# Designing a nanobody against a ribbon-helix-helix protein

The target is a ribbon-helix-helix domain-containing protein from Rhodospirillales.

Target sequence: MSTGPQISKRSIRLLGHPTSVSLEDAFWQALAEIAAAQGRTVTALIADIDRTRSGEKDKNLSSLLRVYALQWYQQQVSSMARTSFSPNSSSHSSNRS

Starting nanobody, numbered sequentially along the chain: QVQLQESGGGLVQAGGSLRLSCAASGSIGSIIALGWYRQAPGKLRELVAAITRLGIQNYADSVKGRFTISRDNAKNTVYLQMNSLKAEDTAVYYCNAREFSGYKITDYWGQGTQVTVSS

All structures here are computed, and every verdict on binding comes from a predicted interface score rather than a measurement.

## Trial 1

Problem: How does the starting nanobody respond to Ile32Glu in CDR1 with Asp107Ser in CDR3?

Solution: The variant scores far below the start, which remains the current lead. Ile32 rests against the target's Trp72 and Gln76, while Asp107 touches its Phe85 and shares a backbone hydrogen bond with its His92. The variant cannot be placed reliably. A charge beside the tryptophan may be costly, but neither mutation is tested alone.

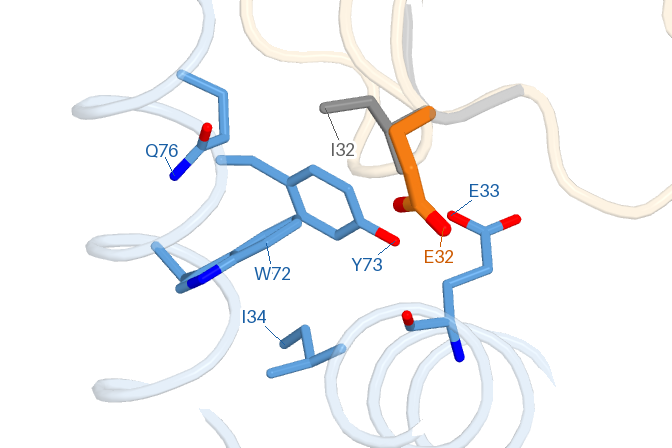
Ile32Glu laid onto the earlier pose near the target's Glu33, Trp72 and Gln76, with the old side chain gray, the new one orange and target residues blue. These views use one predicted model apiece and draw its polar contacts as dashes; some don't hold up in repeat predictions, and the text doesn't count them.

## Trial 2

Problem: What does Phe100Ile do in CDR3?

Solution: It is predicted to improve binding and is carried forward. Phenylalanine contacts the target's Ala37, Trp72 and Gln76, whereas isoleucine lies against Ala36 and Ala37. The binder's Ile32 trades target Gln76 for Glu33, and its Ser30 gains a hydrogen bond to that glutamate, although two CDR3 backbone hydrogen bonds disappear. The smaller side chain may let the loops settle more comfortably.

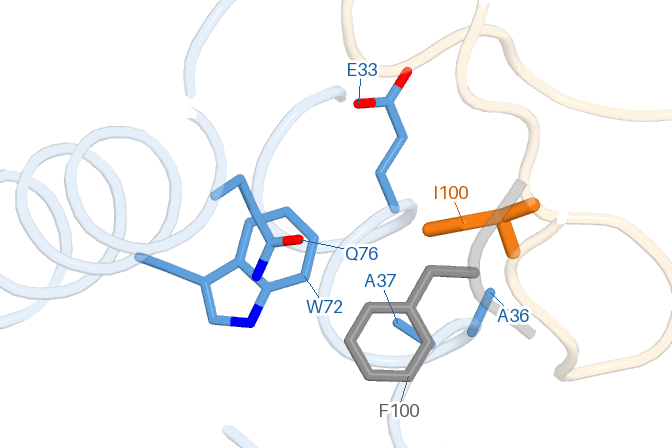
Phe100Ile beside the target's Ala36, Ala37, Trp72 and Gln76.

## Trial 3

Problem: What happens with two new leucines, Asn58Leu in CDR2 and Arg98Leu in CDR3?

Solution: Predicted affinity decreases sharply, and the pair is dropped. In the current lead, Asn58 hydrogen-bonds to the backbone of the target's Val77, and Arg98 bonds to its Ser79 while lying against its Met80. Leucine side chains can make neither bond, a possible cause, though no dependable model of the complex emerges.

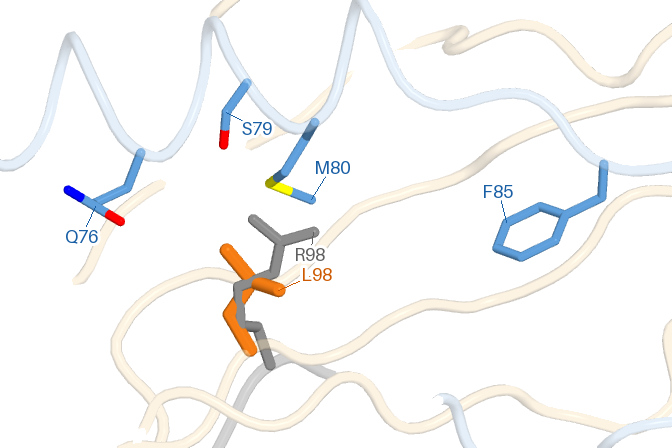
Arg98Leu near the target's Ser79 and Met80.

## Trial 4

Problem: How do the conservative mutations Ile31Val in CDR1 and Ile56Leu in CDR2 fare?

Solution: The variant is inferior by the score and is discarded. Position 31 still grazes the target's Glu33, and position 56 still meets its Leu70, Tyr73 and Gln74. The binder moves, however: Ser30 and Ile32 lose target Glu33, while Ile32 regains Gln76 and Gly102 gains backbone hydrogen bonds. These exchanges do not clearly explain the decline.

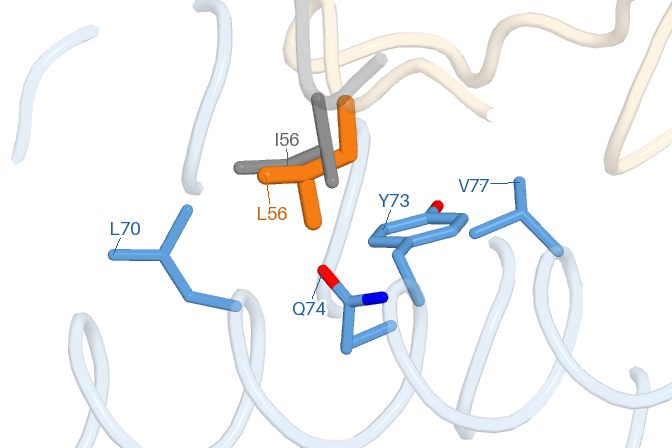
Ile56Leu among the target's Leu70, Tyr73, Gln74 and Val77.

## Trial 5

Problem: What does Arg98Leu do by itself?

Solution: This variant is expected to be a much weaker binder, so arginine stays. Leucine keeps the contact with the target's Met80 but loses the hydrogen bond to its Ser79. In this background, hydrophobic contact alone seems unable to replace what arginine supplies.

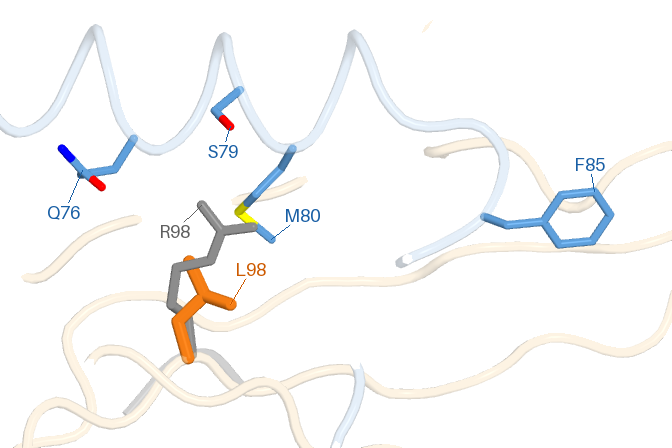
Arg98Leu beside the target's Gln76, Ser79 and Met80.

## Trial 6

Problem: What follows from Ile31Asp together with Ile100Leu?

Solution: The pair scores far below the current lead and is rejected. Ile31 lightly touches the target's Glu33, and Ile100 sits against its Ala36 and Ala37. The variant has no trustworthy placement. Aspartate might repel the glutamate, or leucine might fit the alanines poorly, but the two effects cannot be separated.

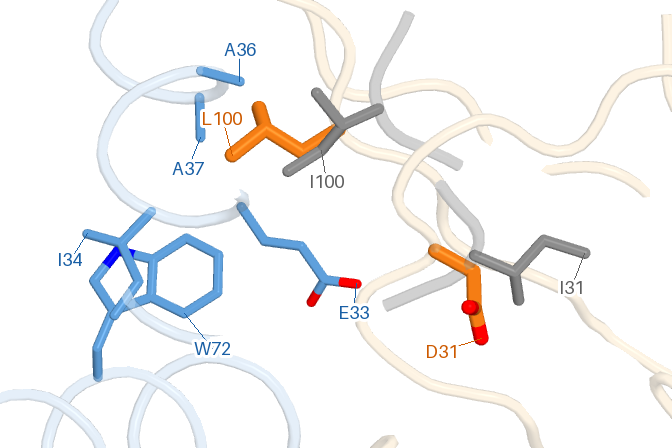
Ile100Leu and Ile31Asp laid onto the earlier pose near the target's Glu33, Ala36 and Ala37.

## Trial 7

Problem: What comes of shrinking two side chains, with Ile32Val and Tyr103Gly?

Solution: Predicted affinity increases, making this the current lead. Valine keeps isoleucine's contacts with the target's Glu33 and Trp72. Tyr103 lay against target Ala36 and Gly39, whereas glycine forms a backbone hydrogen bond with Ala37.

As the binder repositions, its Gly102 bonds to the backbone of target Ala36 and Ala37, its Ile100 reaches Trp72, and its Ser30 lets go of Glu33. Glycine's flexibility may help CDR3 meet this helix, though the credit belongs to the pair.

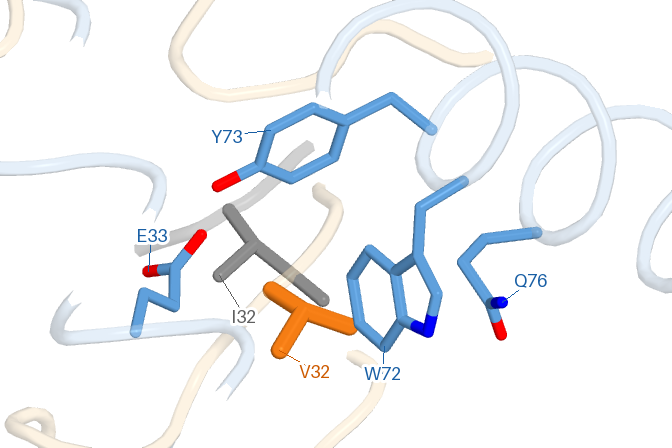
Ile32Val beside the target's Glu33 and Trp72.

## Trial 8

Problem: How does the design respond to Thr52Ala in CDR2 with Ile105Thr in CDR3?

Solution: The variant is superior by the score, and both mutations join the current lead. Alanine meets the target's Tyr73 just as threonine did, and the binder's Ile56 gains contact with target Val77. Position 105 has no lasting contact before or after. A smaller residue 52 may let CDR2 nestle closer, but a contribution from Thr105 cannot be excluded.

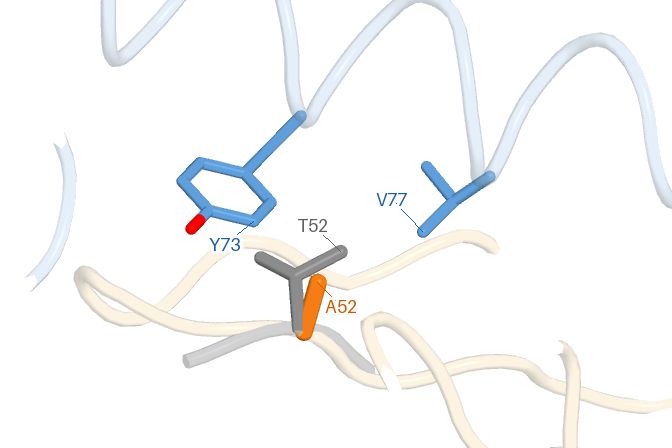
Thr52Ala near the target's Tyr73 and Val77.

## Trial 9

Problem: What is the effect of Asn58Leu paired with Ser101Arg in CDR3?

Solution: Predicted affinity is essentially unchanged, and neither is kept. Leucine still touches the target's Val77 but gives up the hydrogen bond to its backbone. Arginine, like serine, only brushes target Ala36 and Ala37. The Asn58 bond looks dispensable here, unless the second mutation offsets its loss.

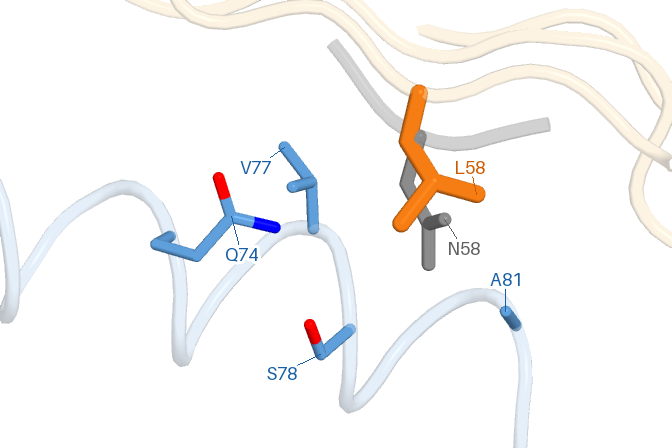
Asn58Leu beside the target's Val77.

## Trial 10

Problem: What happens when Arg53Gly removes a CDR2 side chain?

Solution: The variant scores level with the current lead, which stands. Arg53 forms a salt bridge with the target's Glu33, hydrogen-bonds to its Gln29 and contacts its Ala30 and Tyr73. Glycine retains only a faint touch on the tyrosine. Exposed polar interactions compete with water, which may explain why so many contacts are worth so little.

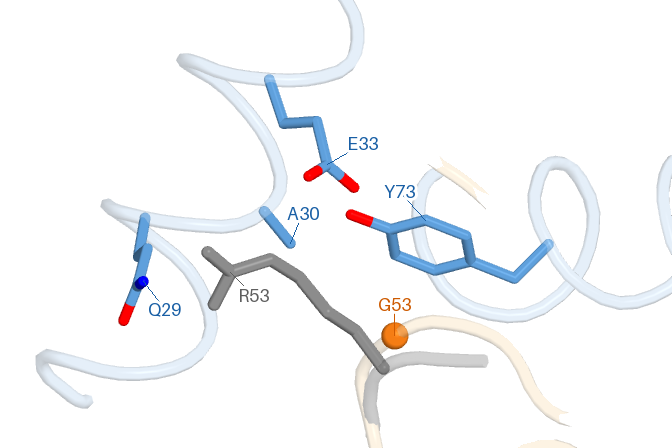
Arg53Gly facing the target's Gln29, Ala30, Glu33 and Tyr73.

## Trial 11

Problem: What if two arginines change together, through Arg53Leu and Arg98Ser?

Solution: The combination is predicted to impair binding severely and is dropped. Leu53 keeps only the target's Tyr73, Ser98 holds neither its Ser79 nor its Met80, and the binder sits differently. Since position 53 tolerates glycine, position 98 is the likelier cause, although neither mutation is isolated.

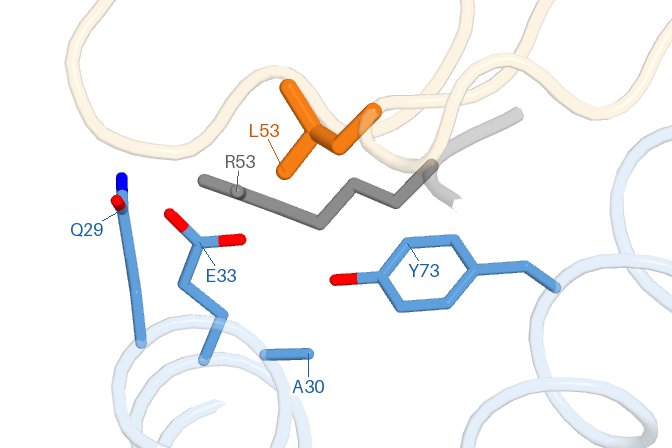
Arg53Leu facing the target's Gln29, Glu33 and Tyr73.

## Trial 12

Problem: Where do Ala33Leu in CDR1 and Asp107Asn leave the design?

Solution: The score is about the same, so the current lead is retained. Leucine adds the target's Gln76 to alanine's contact with Met80. Asparagine skims the target's tail, including Phe85 and Ser91, where aspartate skimmed His92. The binder's Val32 gains target Tyr73 while its Ile100 loses Trp72, so gains and losses may cancel.

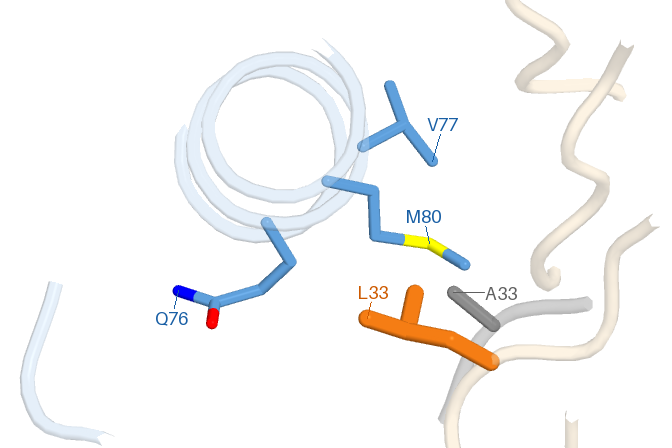
Ala33Leu beside the target's Gln76 and Met80.

## Trial 13

Problem: What does an added methyl group, Gly102Ala, do in CDR3?

Solution: Predicted binding holds steady, and glycine stays. Both residues make backbone hydrogen bonds with the target's Ala36 and Ala37. These need no side chain, and the methyl group apparently fits without disturbing them.

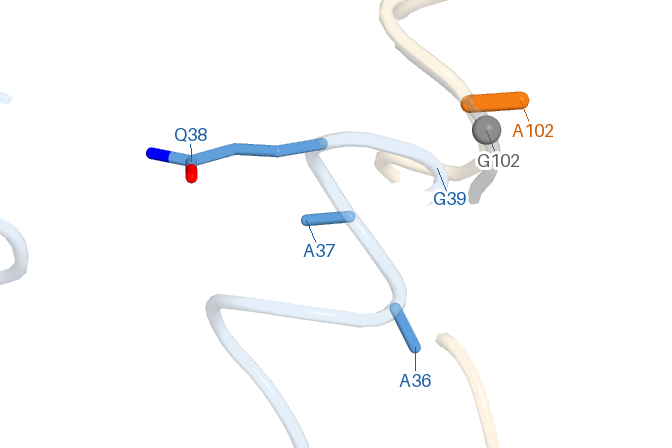
Gly102Ala alongside the target's Ala36 and Ala37.

## Trial 14

Problem: How does Arg98Leu fare on the current lead?

Solution: This time it scores on a par, and it is not adopted. Leucine again keeps the target's Met80 and loses its Ser79. Now, however, the binder's Arg45 gains a backbone hydrogen bond with target Phe85, and its Asp107 forms a salt bridge with target Arg96. These contacts, or the mutations accepted since trial 5, may compensate. A mutation's cost can depend on its background.

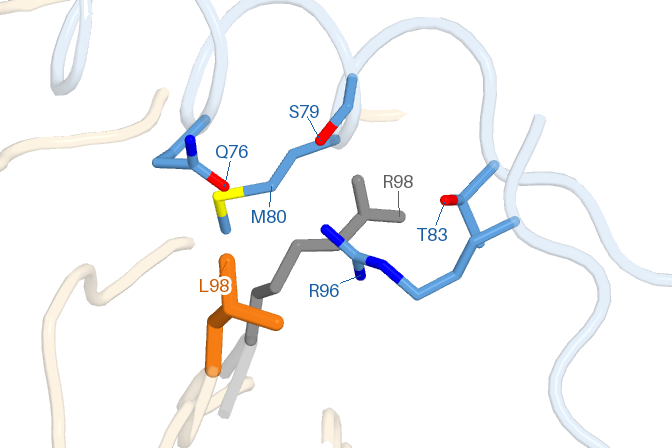
Arg98Leu with the target's Ser79, Met80 and Arg96.

## Trial 15

Problem: What does trimming a carbon with Ile56Val do?

Solution: Predicted affinity hardly moves, and isoleucine is retained. Valine preserves the contacts with the target's Tyr73, Gln74 and Val77, although the binder's Leu54 loses target Leu70. Either beta-branched side chain seems adequate on this helix face.

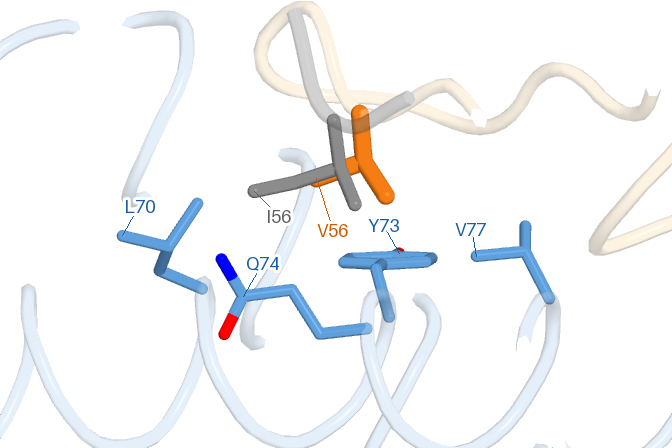
Ile56Val among the target's Leu70, Tyr73, Gln74 and Val77.

## Trial 16

Problem: What changes with Asp107His?

Solution: The variant ties with the current lead and is set aside. Aspartate grazes the target's His92, and histidine extends that light contact to Met80, Ser91 and Ser93. The binder's Arg98 switches its hydrogen bond from target Ser79 to Gln76, its Leu44 gains Phe85 and Ser86, and its Gly102 loses the bond to Ala36. The rearrangement appears to bring no net benefit.

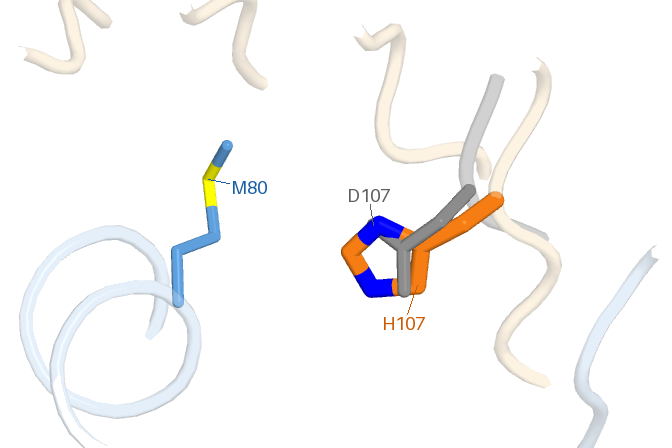
Asp107His near the target's Met80.

## Trial 17

Problem: How does a small polar residue fare in CDR2, with Arg53Ser?

Solution: The variant is expected to bind about as well, and the current lead stands. Serine replaces the salt bridge to the target's Glu33 with a hydrogen bond and keeps its Tyr73, losing Gln29 and Ala30. As with glycine, the positive charge appears unnecessary.

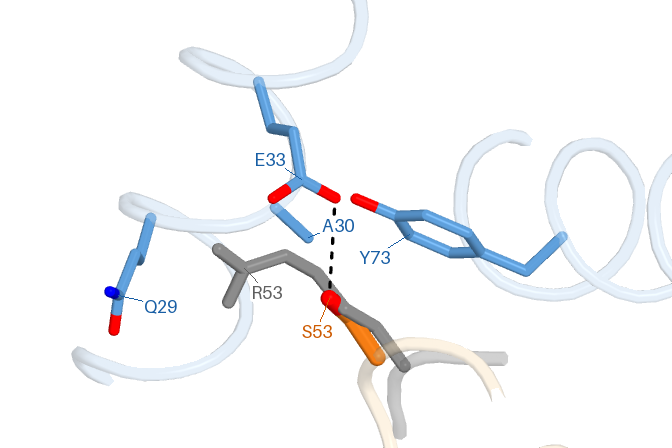
Arg53Ser near the target's Glu33 and Tyr73.

## Trial 18

Problem: What results from Ala33Tyr combined with Arg98Pro?

Solution: The pair is far inferior by the score and is rejected. Tyrosine spreads from the target's Met80 to its Gln76 and Val77, while proline loses both Ser79 and Met80. The binder shifts, its Val32 gaining target Tyr73 and its Ile100 losing Trp72. Proline may distort the base of CDR3, or tyrosine may crowd the helix.

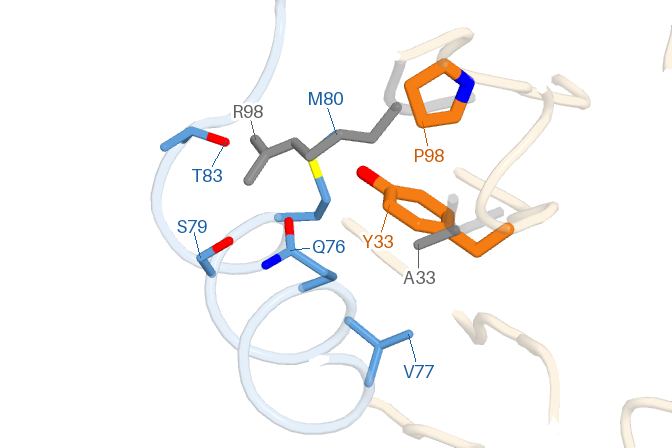
Ala33Tyr and Arg98Pro around the target's Gln76, Val77, Ser79 and Met80.

## Trial 19

Problem: What do Val32Gly and, in CDR3, Asn96Trp do together?

Solution: Predicted affinity decreases steeply, and neither is kept. Glycine gives up the target's Trp72 and only skims its Glu33 and Tyr73. Tryptophan presses against target Met80, which asparagine merely brushed, but the binder's Arg98 loses that methionine and its Arg53 makes less contact with Glu33. Either a gap at 32 or crowding at 96 could be responsible.

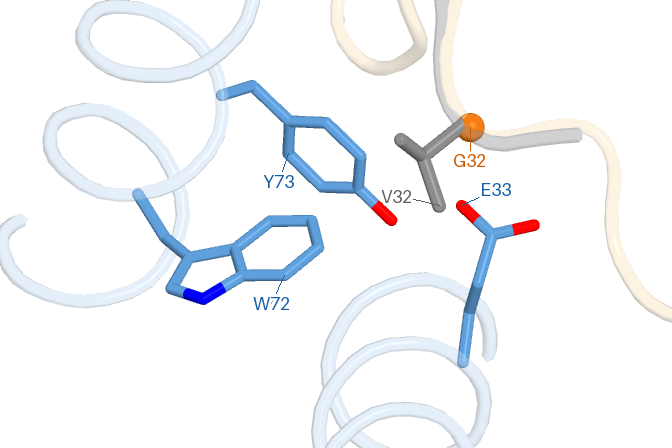
Val32Gly near the target's Glu33, Trp72 and Tyr73.

## What the target wants

The best design comes from trial 8 and scores far above the start, with a confidently predicted interface. It carries Ile32Val, Thr52Ala, Phe100Ile, Tyr103Gly and Ile105Thr.

Final sequence: QVQLQESGGGLVQAGGSLRLSCAASGSIGSIVALGWYRQAPGKLRELVAAIARLGIQNYADSVKGRFTISRDNAKNTVYLQMNSLKAEDTAVYYCNAREISGGKTTDYWGQGTQVTVSS

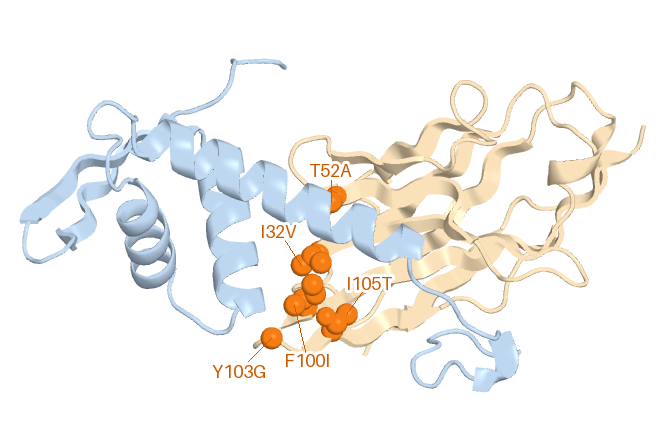
The final complex, with the target pale blue, the binder pale orange and the side chains that differ from the start as orange spheres.

The predictions favor compact hydrophobic residues against the target's helices: binder Val32 and Ile100 at Trp72, Ala52 at Tyr73, and isoleucine or valine at 56 beside Val77. They also favor a small-residue CDR3 turn, with glycine or alanine at 102 and glycine at 103, bonding to the backbone of target Ala36 and Ala37. Of the accepted mutations, only Phe100Ile is tested alone.

Other modelled contacts come from positions never varied. Binder Leu54 sits among target Phe27, Leu70 and Tyr73. Binder Tyr37, Leu47 and Ala50 surround target Met80, while Tyr37, Arg45 and Trp109 meet Phe85.

Binder positions 53 and 107 tolerate several side chains. At 98, the predictions favor a side chain that reaches target Met80, with arginine the safer choice and leucine tolerated in only one background. They argue for avoiding serine or proline there, acids at 31 or 32, glycine at 32, tyrosine at 33 and tryptophan at 96, though each of these warnings rests on a paired mutation.